Biochemist: A tyrosine sits on one of this target's helices, with a phenylalanine one turn along. The protein is a bacterial adenosylcobinamide kinase, and the binder is a nanobody, numbered sequentially along its chain.

Target: MESEKRIFFVTGGSRSGKSAYAQKLAESWEGRLLYVATAEGRDEEMEKRILKHREARGERWETLETPLDLVLAVERAKEYGGALIDCLTLWTSNLMERYGEDEASICGEADRFVAALRSSRARIVVVTGEVGLGIVPADPYTRRFRDLAGIINQKVCAASDSAYFIVAGRGLPLE

Starting nanobody: EVQLVESGGGLVQAGGSLRLSCVASGIDIGDQMDAWYRQPPGNERDWVATILRSKKNSADSVKGRFTVSRDNAKNTLYLQMNSLEPEDTATYYCWDVFDDIWGQGTLVTVSS

The two are predicted to dock like this:
Amino acid sequence: MESEKRIFFVTGGSRSGKSAYAQKLAESWEGRLLYVATAEGRDEEMEKRILKHREARGERWETLETPLDLVLAVERAKEYGGALIDCLTLWTSNLMERYGEDEASICGEADRFVAALRSSRARIVVVTGEVGLGIVPADPYTRRFRDLAGIINQKVCAASDSAYFIVAGRGLPLE
Amino acid sequence: EVQLVESGGGLVQAGGSLRLSCVASGIDIGDQMDAWYRQPPGNERDWVATILRSKKNSADSVKGRFTVSRDNAKNTLYLQMNSLEPEDTATYYCWDVFDDIWGQGTLVTVSS
């Protein structure tokens, strides 16, 4: 039985081109595409920027705004040729705001998302930021964010079929 | 192009106040984790304050005197500095944690 790669994990630093790489990967699939935004339209300025990004992506893409519920995103992806989840970095901060110091609940949400990824047949590319290569933050809250983002990235990457580190717009495969 | 541009620095007498601004372009800071750091002359860059949404934390050395805030409509991070001391003399930088982008800095000089 021939294996088919469905779940792609794309990471990289700021300005690495990771979002463009992930979008190009998803656009290699046929049909309509789902863009899953973990950003929240909290005010009119945020809503304007979200709309502008939708228009730039083009007609193949439909947008789902879901700051917390990535299991829903995986379920919706079944209706499309593929989905792009952008991004785990912001999702991590959303979870921290929602659950505060309750790391068990944050990790539980990540585990539910991983379980959904493993049980789905949808094609999904997940974008995240590499946060462990920068300077070490001096404040405890930023360090906690960095640690949790690392944990979530590891869990999701372990559920992926392929992983790429993006440098200067090019993908370096990860084993 | 993604940029963070600080302004509002200058010369101020001890006991005075100053408000720094950090205007972001190319990114939306509303959902970001943003921070102020400072680098005293000839020294390492030190943490000043961090904001994530409405939650704020600051270094013990500035607690009660400095307040970080954000105006999402203006895409601007602020640092209100009160009761300034000569030890607060430094170049102040804003940092967007999620995108790992620094501003160019704005110099604050506090004279005795």
């Amino acid at each position: 039985m021939e294996s088919e790669k469905r779940i792609f994990f794309v990471t990289g630093g700021s300005r690495s081109g990771k979002s463009a790489y992930a979008q190009k990967l998803a656009e290699s699939w046929e049909g309509r595409l789902l863009y899953v935004a973990t950003a929240e339209g909290r005010d009119e300025e945020m809503e304007k920027r979200i709309l502008k990004h939708r228009e730039a992506r083009g007609e193949r893409w439909e947008t789902l705004e879901t700051p917390l519920d990535l299991v829903l995103a995986v379920e919706r992806a079944k209706e499309y040729g593929g989905a792009l989840i952008d991004c785990l970095t912001l999702w991590t901060s959303n979870l921290m705001e929602r659950y505060g110091e309750d790391e068990a609940s944050i990790c539980g949400e990540a585990d539910r998302f991983v379980a959904a990824l493993r049980s789905s047949r949808a094609r999904i590319v997940v974008v995240t930021g590499e946060v462990g290569l920068g300077i070490v933050p001096a404040d405890p809250y930023t360090r906690r964010f960095r640690d949790l983002a690392g944990i979530i990235n590891q869990k999701v990457c372990a559920a992926s079929d392929s992983a790429y580190f993006i440098v200067a717009g090019r993908g370096l495969p990860l084993e | 192009e993604v940029q963070l541009v600080e302004s509002g620095g200058g010369l101020v007498q001890a006991g005075g106040s100053l408000r720094l601004s950090c205007v972001a372009s190319g990114i939306d800071i509303g959902d970001q984790m943003d921070a102020w750091y400072r680098q005293p002359p000839g020294n390492e860059r030190d943490w000043v304050a961090t904001i994530l949404r409405s939650k704020k934390n600051s270094a013990d050395s500035v607690k009660g005197r400095f307040t970080v805030s954000r105006d999402n409509a203006k895409n601007t991070l602020y640092l209100q500095m009160n009761s300034l001391e000569p030890e607060d003399t430094a170049t102040y930088y804003c940092w967007d944690v999620f995108d790992d982008i620094w501003g160019q800095g704005t110099l604050v000089t506090v004279s005795s």

How much of what follows is measured?

Structural biologist: None: the structures and outcomes come from a structural model, so they are plausible but untested. Each mutant is compared with the working design, the best so far, which is initially the starting nanobody.

Biochemist: What happens with D31A in the nanobody's CDR1 and F98W in CDR3?

Structural biologist: Predicted affinity is essentially unchanged. One mutation removes a charge and the other enlarges a ring, but neither design has a reliable placement on the target, so there are no contacts to compare.

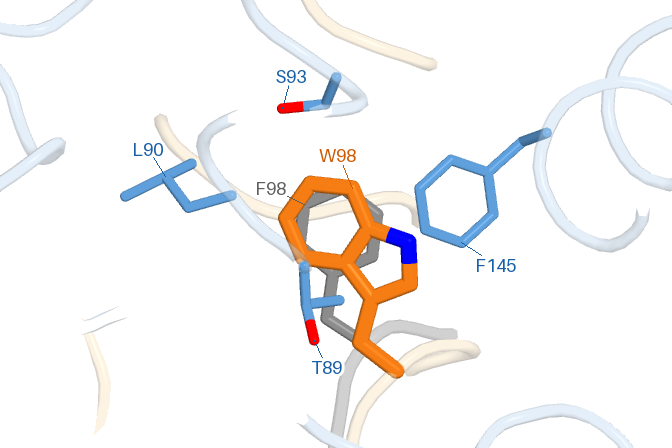
F98W near target T89, L90, S93 and F145, with the old side chain gray, the new one orange and target residues blue. Only one of the repeated predictions is pictured each time, with dashes for its possible hydrogen bonds; a bond that most other predictions lack is treated as absent in the text.

Biochemist: And M33L in CDR1 with R53H in CDR2?

Structural biologist: That mutant ranks worse. It has a branched side chain at 33 and less positive charge at 53, but with the binding mode uncertain, I can't blame either.

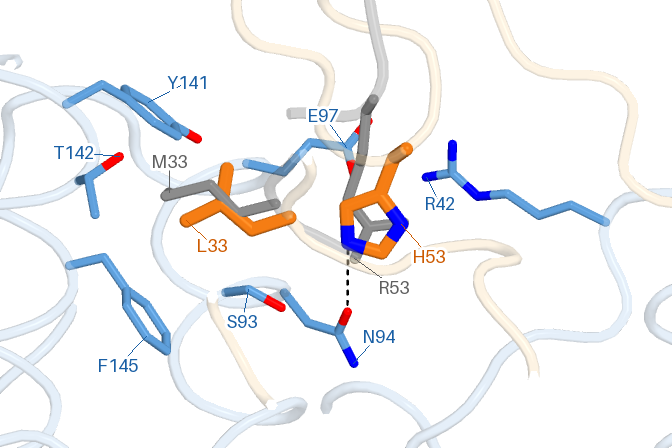
M33L and R53H, with target R42, E97, Y141 and F145.

Biochemist: What about R53T with D99I in CDR3?

Structural biologist: Predicted affinity decreases. Two charged residues become neutral and branched, and again no trustworthy pose explains the result.

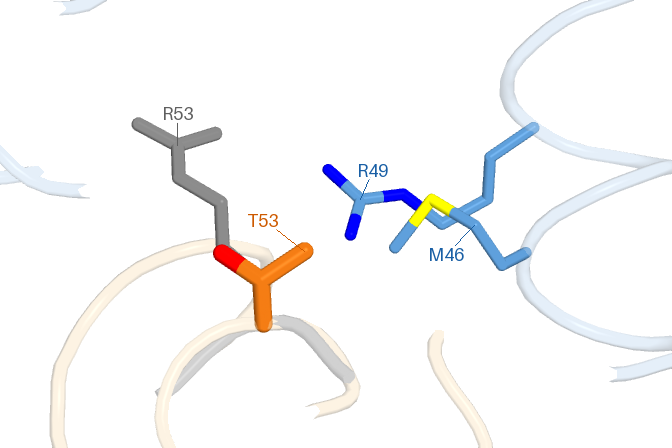
R53T near target M46 and R49, with the old binder overlaid on the new pose.

Biochemist: How does T50F in CDR2 fare with F98Y?

Structural biologist: It underperforms in silico. The pair adds a bulky ring and a hydroxyl, but where they would meet the target is unresolved.

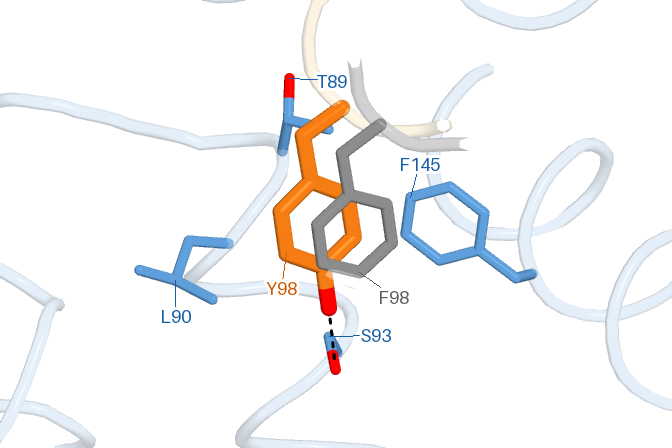
F98Y, with target T89, L90, S93 and F145.

Biochemist: Next, D28M in CDR1 with R53L?

Structural biologist: This is predicted to weaken binding. Trading two charges for hydrophobic side chains leaves the nanobody's position just as doubtful.

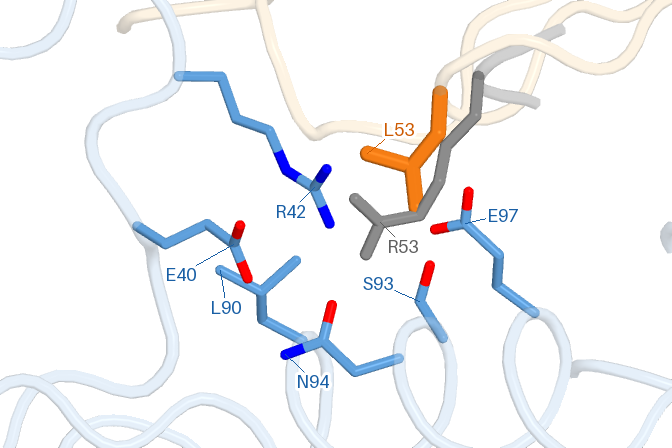
R53L, with target E40, R42, N94 and E97.

Biochemist: And R53L with D31M?

Structural biologist: It also ranks worse, with no dependable contacts to read. Every mutant lacking R53 has lost ground so far, but each carries a second mutation, so the arginine's role remains open.

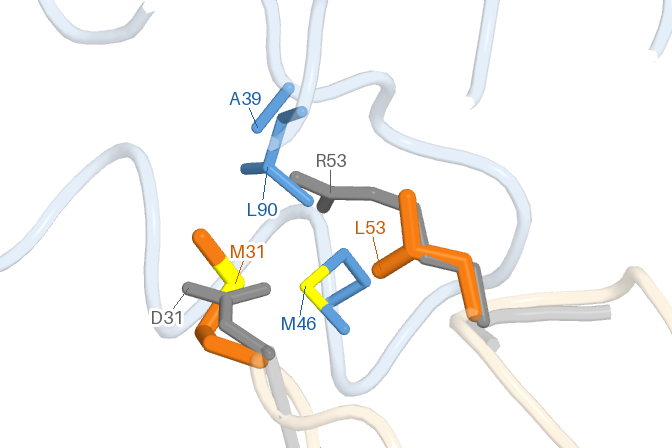
D31M and R53L near target A39, M46 and L90, with the old binder superimposed on the new pose.

Biochemist: What do G30R in CDR1 and L52H in CDR2 do?

Structural biologist: They are predicted to strengthen binding, and a credible pose emerges. R30 forms a salt bridge with target D43 and lies against E45 and M46, though it also approaches the like-charged R49. H52 rests against target S93 and that helical tyrosine, Y141, and hydrogen bonds to the tyrosine.

Glycine has no side chain to reach an acid, and leucine's cannot hydrogen bond, so either mutation could help. Both carry forward into the working design.

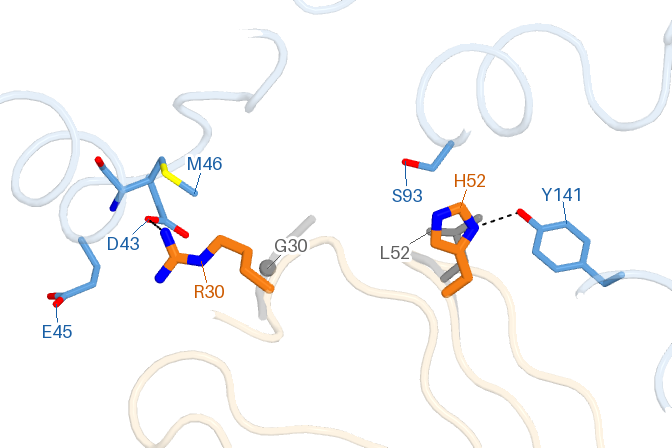
G30R and L52H, with target D43, E45, M46, S93 and Y141.

Biochemist: What does D28N do on its own?

Structural biologist: Predicted affinity holds about level. D28 forms a salt bridge with target R49, whereas the similarly sized but neutral N28 leans on M46 instead. The bridge seems dispensable, or the new contact compensates. The working design keeps D28.

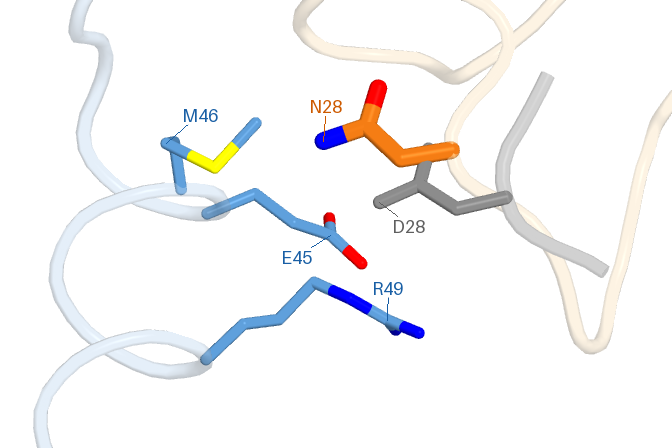
D28N, with target E45, M46 and R49.

Biochemist: And N57F in CDR2?

Structural biologist: Predicted affinity increases. N57 has no lasting contact with the target, while F57 sits against Y141. R30 also picks up contact with target R49. This is a lone mutation, so it earns the credit, probably because a phenyl ring offers the tyrosine a broad nonpolar surface that asparagine lacks. F57 joins the working design.

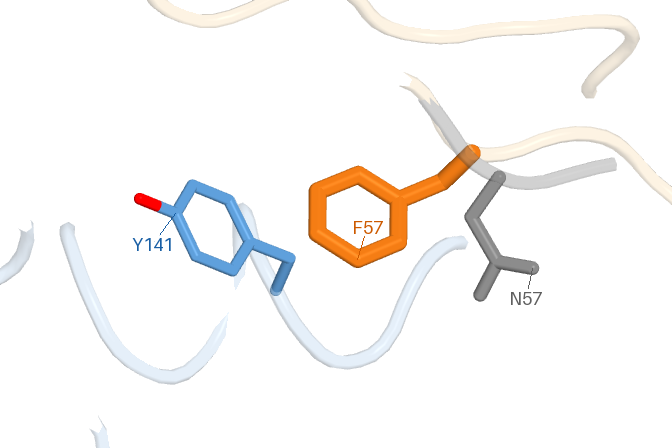
N57F beside target Y141.

Biochemist: How does R53H fare alone in this background?

Structural biologist: It ranks about the same. R53 has a salt bridge to target E40, a hydrogen bond to N94, and contact with E97 and R42. H53 retains only the E97 contact. Meanwhile H52 gains a hydrogen bond to target S93, and R30 loses its contact with R49.

R53's positive charge lies close to that of R42, so relief from repulsion may offset the lost bonds. R53 stays.

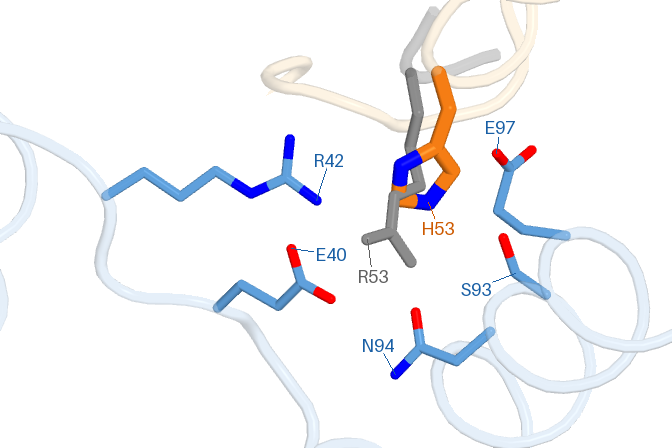
R53H, with target E40, R42, S93, N94 and E97.

Biochemist: What about two amides, D31N and R53N?

Structural biologist: Predicted binding hardly changes. Position 31 exchanges a salt bridge with target R42 for a hydrogen bond to the E40 backbone. N53 gives up arginine's links to E40, R42 and N94 but hydrogen bonds to E97, and R30 moves away from R49. This patch mixes positive and negative charges, which may be why neutral polar groups serve about as well. Neither mutation is kept.

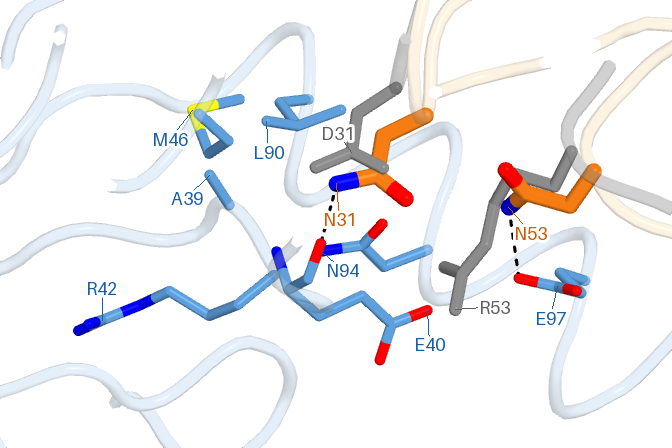
D31N and R53N, with target E40, R42, N94 and E97.

Biochemist: And D34M in CDR1 with F98L?

Structural biologist: The pair is predicted to boost binding. Position 34 has no persistent target contact before or after. L98 keeps phenylalanine's contacts with target L90, S93 and F145, losing T89. Further along CDR3, the backbone of D100 gains a hydrogen bond to target S14, and I101 meets R15. R30's contact with R49 goes, as does framework Y37's packing against target A138.

The smaller leucine may let CDR3 settle differently, or methionine may help from within the nanobody. I can't separate the two, and both enter the working design.

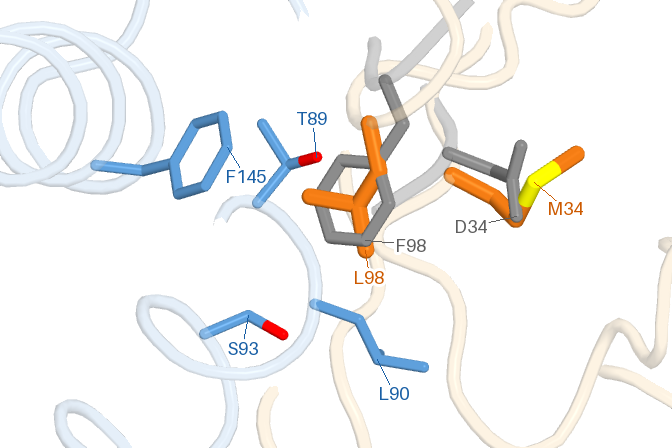
D34M and F98L, with target T89, L90, S93 and F145.

Biochemist: What comes of M33F with K55R in CDR2?

Structural biologist: That mutant underperforms in silico. F33 touches the same target residues as M33: Y141, T142 and F145. R55 keeps lysine's contact with Y141 and adds a salt bridge to E97. Elsewhere, nanobody D28, Y37 and T50 gain contacts, but V2 loses its backbone hydrogen bond to target R15, V97 leaves F145, and D28 leaves M46.

A rigid ring may fit this hydrophobic surface less well than flexible methionine, though K55R could equally be responsible.

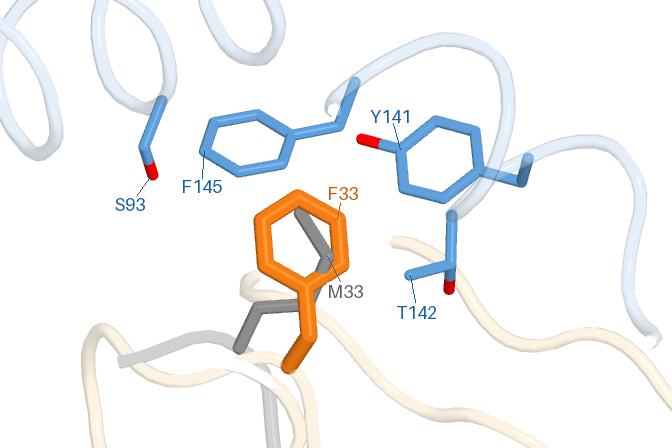
M33F, with target S93, Y141, T142 and F145.

Biochemist: How about R30K with F57W?

Structural biologist: It is predicted to diminish binding. R30 lies along target R42 and pairs with D43, while K30 only hydrogen bonds to the E40 backbone. W57 still touches Y141, but K55 no longer does. Lysine may be a poor stand-in for arginine's broad guanidinium group, or the larger ring may crowd K55 out.

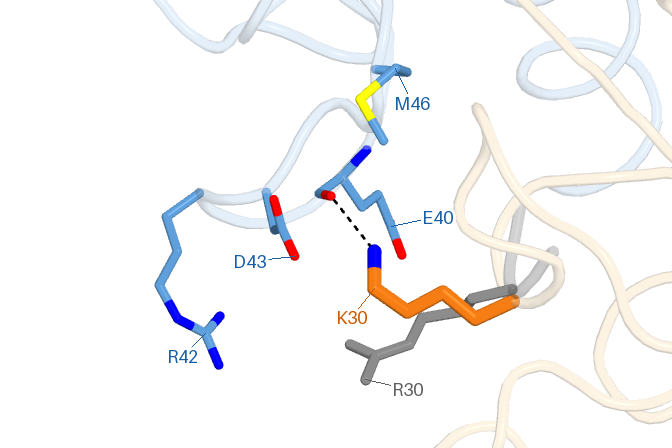
R30K, with target E40, R42, D43 and M46.

Biochemist: And D28T with D99P?

Structural biologist: Predicted affinity decreases. D28 contacts target M46 and pairs with R49, whereas T28 only grazes D43, E45 and R49. P99 turns a faint contact with target S14 into a backbone hydrogen bond. Nanobody Y37, W47 and H52 gain contacts, but the V2 bond to R15, the R53 bond to N94 and the M33 contact with T142 disappear.

D28N tolerates losing the salt bridge, so charge alone is an unlikely explanation. The lost M46 contact, or proline's constraint on CDR3, may matter more.

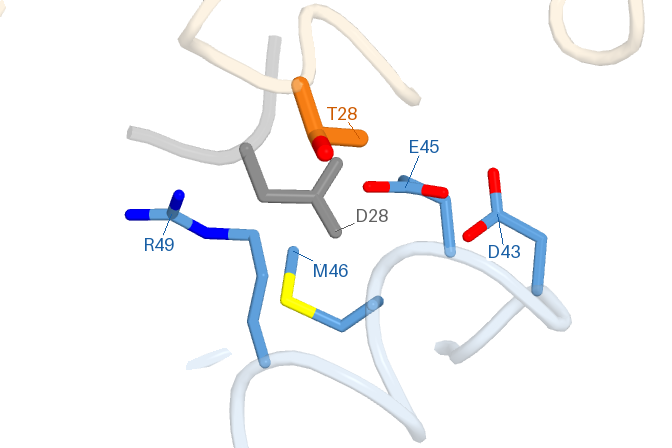
D28T, with target D43, E45, M46 and R49.

Biochemist: What about H52N with R53H?

Structural biologist: It ranks worse. N52 keeps the contact and hydrogen bond with target Y141, and swaps packing against S93 for a bond to its backbone. H53 still reaches N94 and E97 but loses arginine's salt bridges to E40 and E97. Nanobody K55 shifts from Y141 to the E97 backbone, W47 shifts from A138 to P140, D99 bonds to S14, and M33 loses T142.

R53H alone is neutral in an earlier working design, which casts suspicion on losing the ring at 52, but the changed background leaves that unproven.

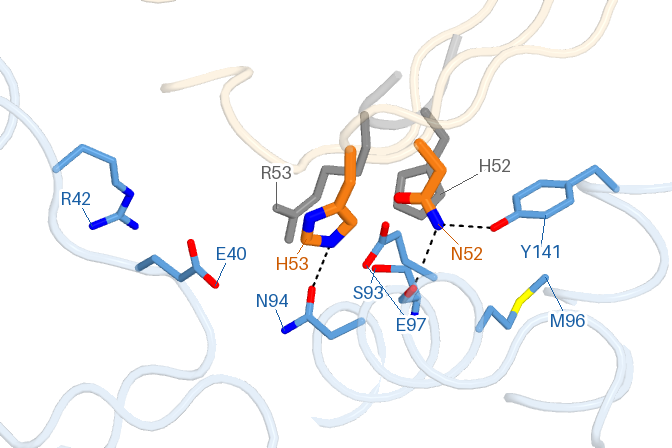
H52N and R53H, with target E40, S93, N94, E97 and Y141.

Biochemist: Which design comes out best overall?

Structural biologist: The one carrying G30R, D34M, L52H, N57F and F98L. It ranks far better than the start, and its predicted interface is moderately confident.

Final nanobody: EVQLVESGGGLVQAGGSLRLSCVASGIDIRDQMMAWYRQPPGNERDWVATIHRSKKFSADSVKGRFTVSRDNAKNTLYLQMNSLEPEDTATYYCWDVLDDIWGQGTLVTVSS

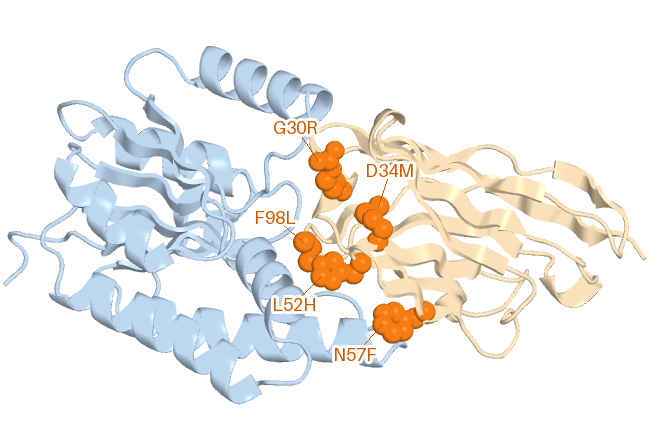
The whole final complex, with the target pale blue, the binder pale orange and side chains that differ from the start as orange spheres.

Biochemist: So what does this target want from a binder?

Structural biologist: The predictions favor surrounding target Y141, here with nanobody M33, H52, K55 and F57. A phenyl ring at 57 has the clearest support, and 52 seems to suit a ring that can hydrogen bond. Aliphatic side chains at 33, 97 and 98 cover target F145, while framework Y37, W47 and W102, with W95 of CDR3, meet the loop from I135 to D139. V2, D100 and I101 reach target S14 and R15.

At the charged edge, the predictions favor arginine at 30, facing target D43. Positions 28, 31 and 53 are more forgiving: each accepts asparagine, and 53 also takes histidine, without predicted gain.

They argue against bulkier residues around Y141, lysine at 30, threonine at 28, asparagine at 52 and proline at 99. Each of those warnings comes from a double mutant, so it applies most firmly to the combination tried.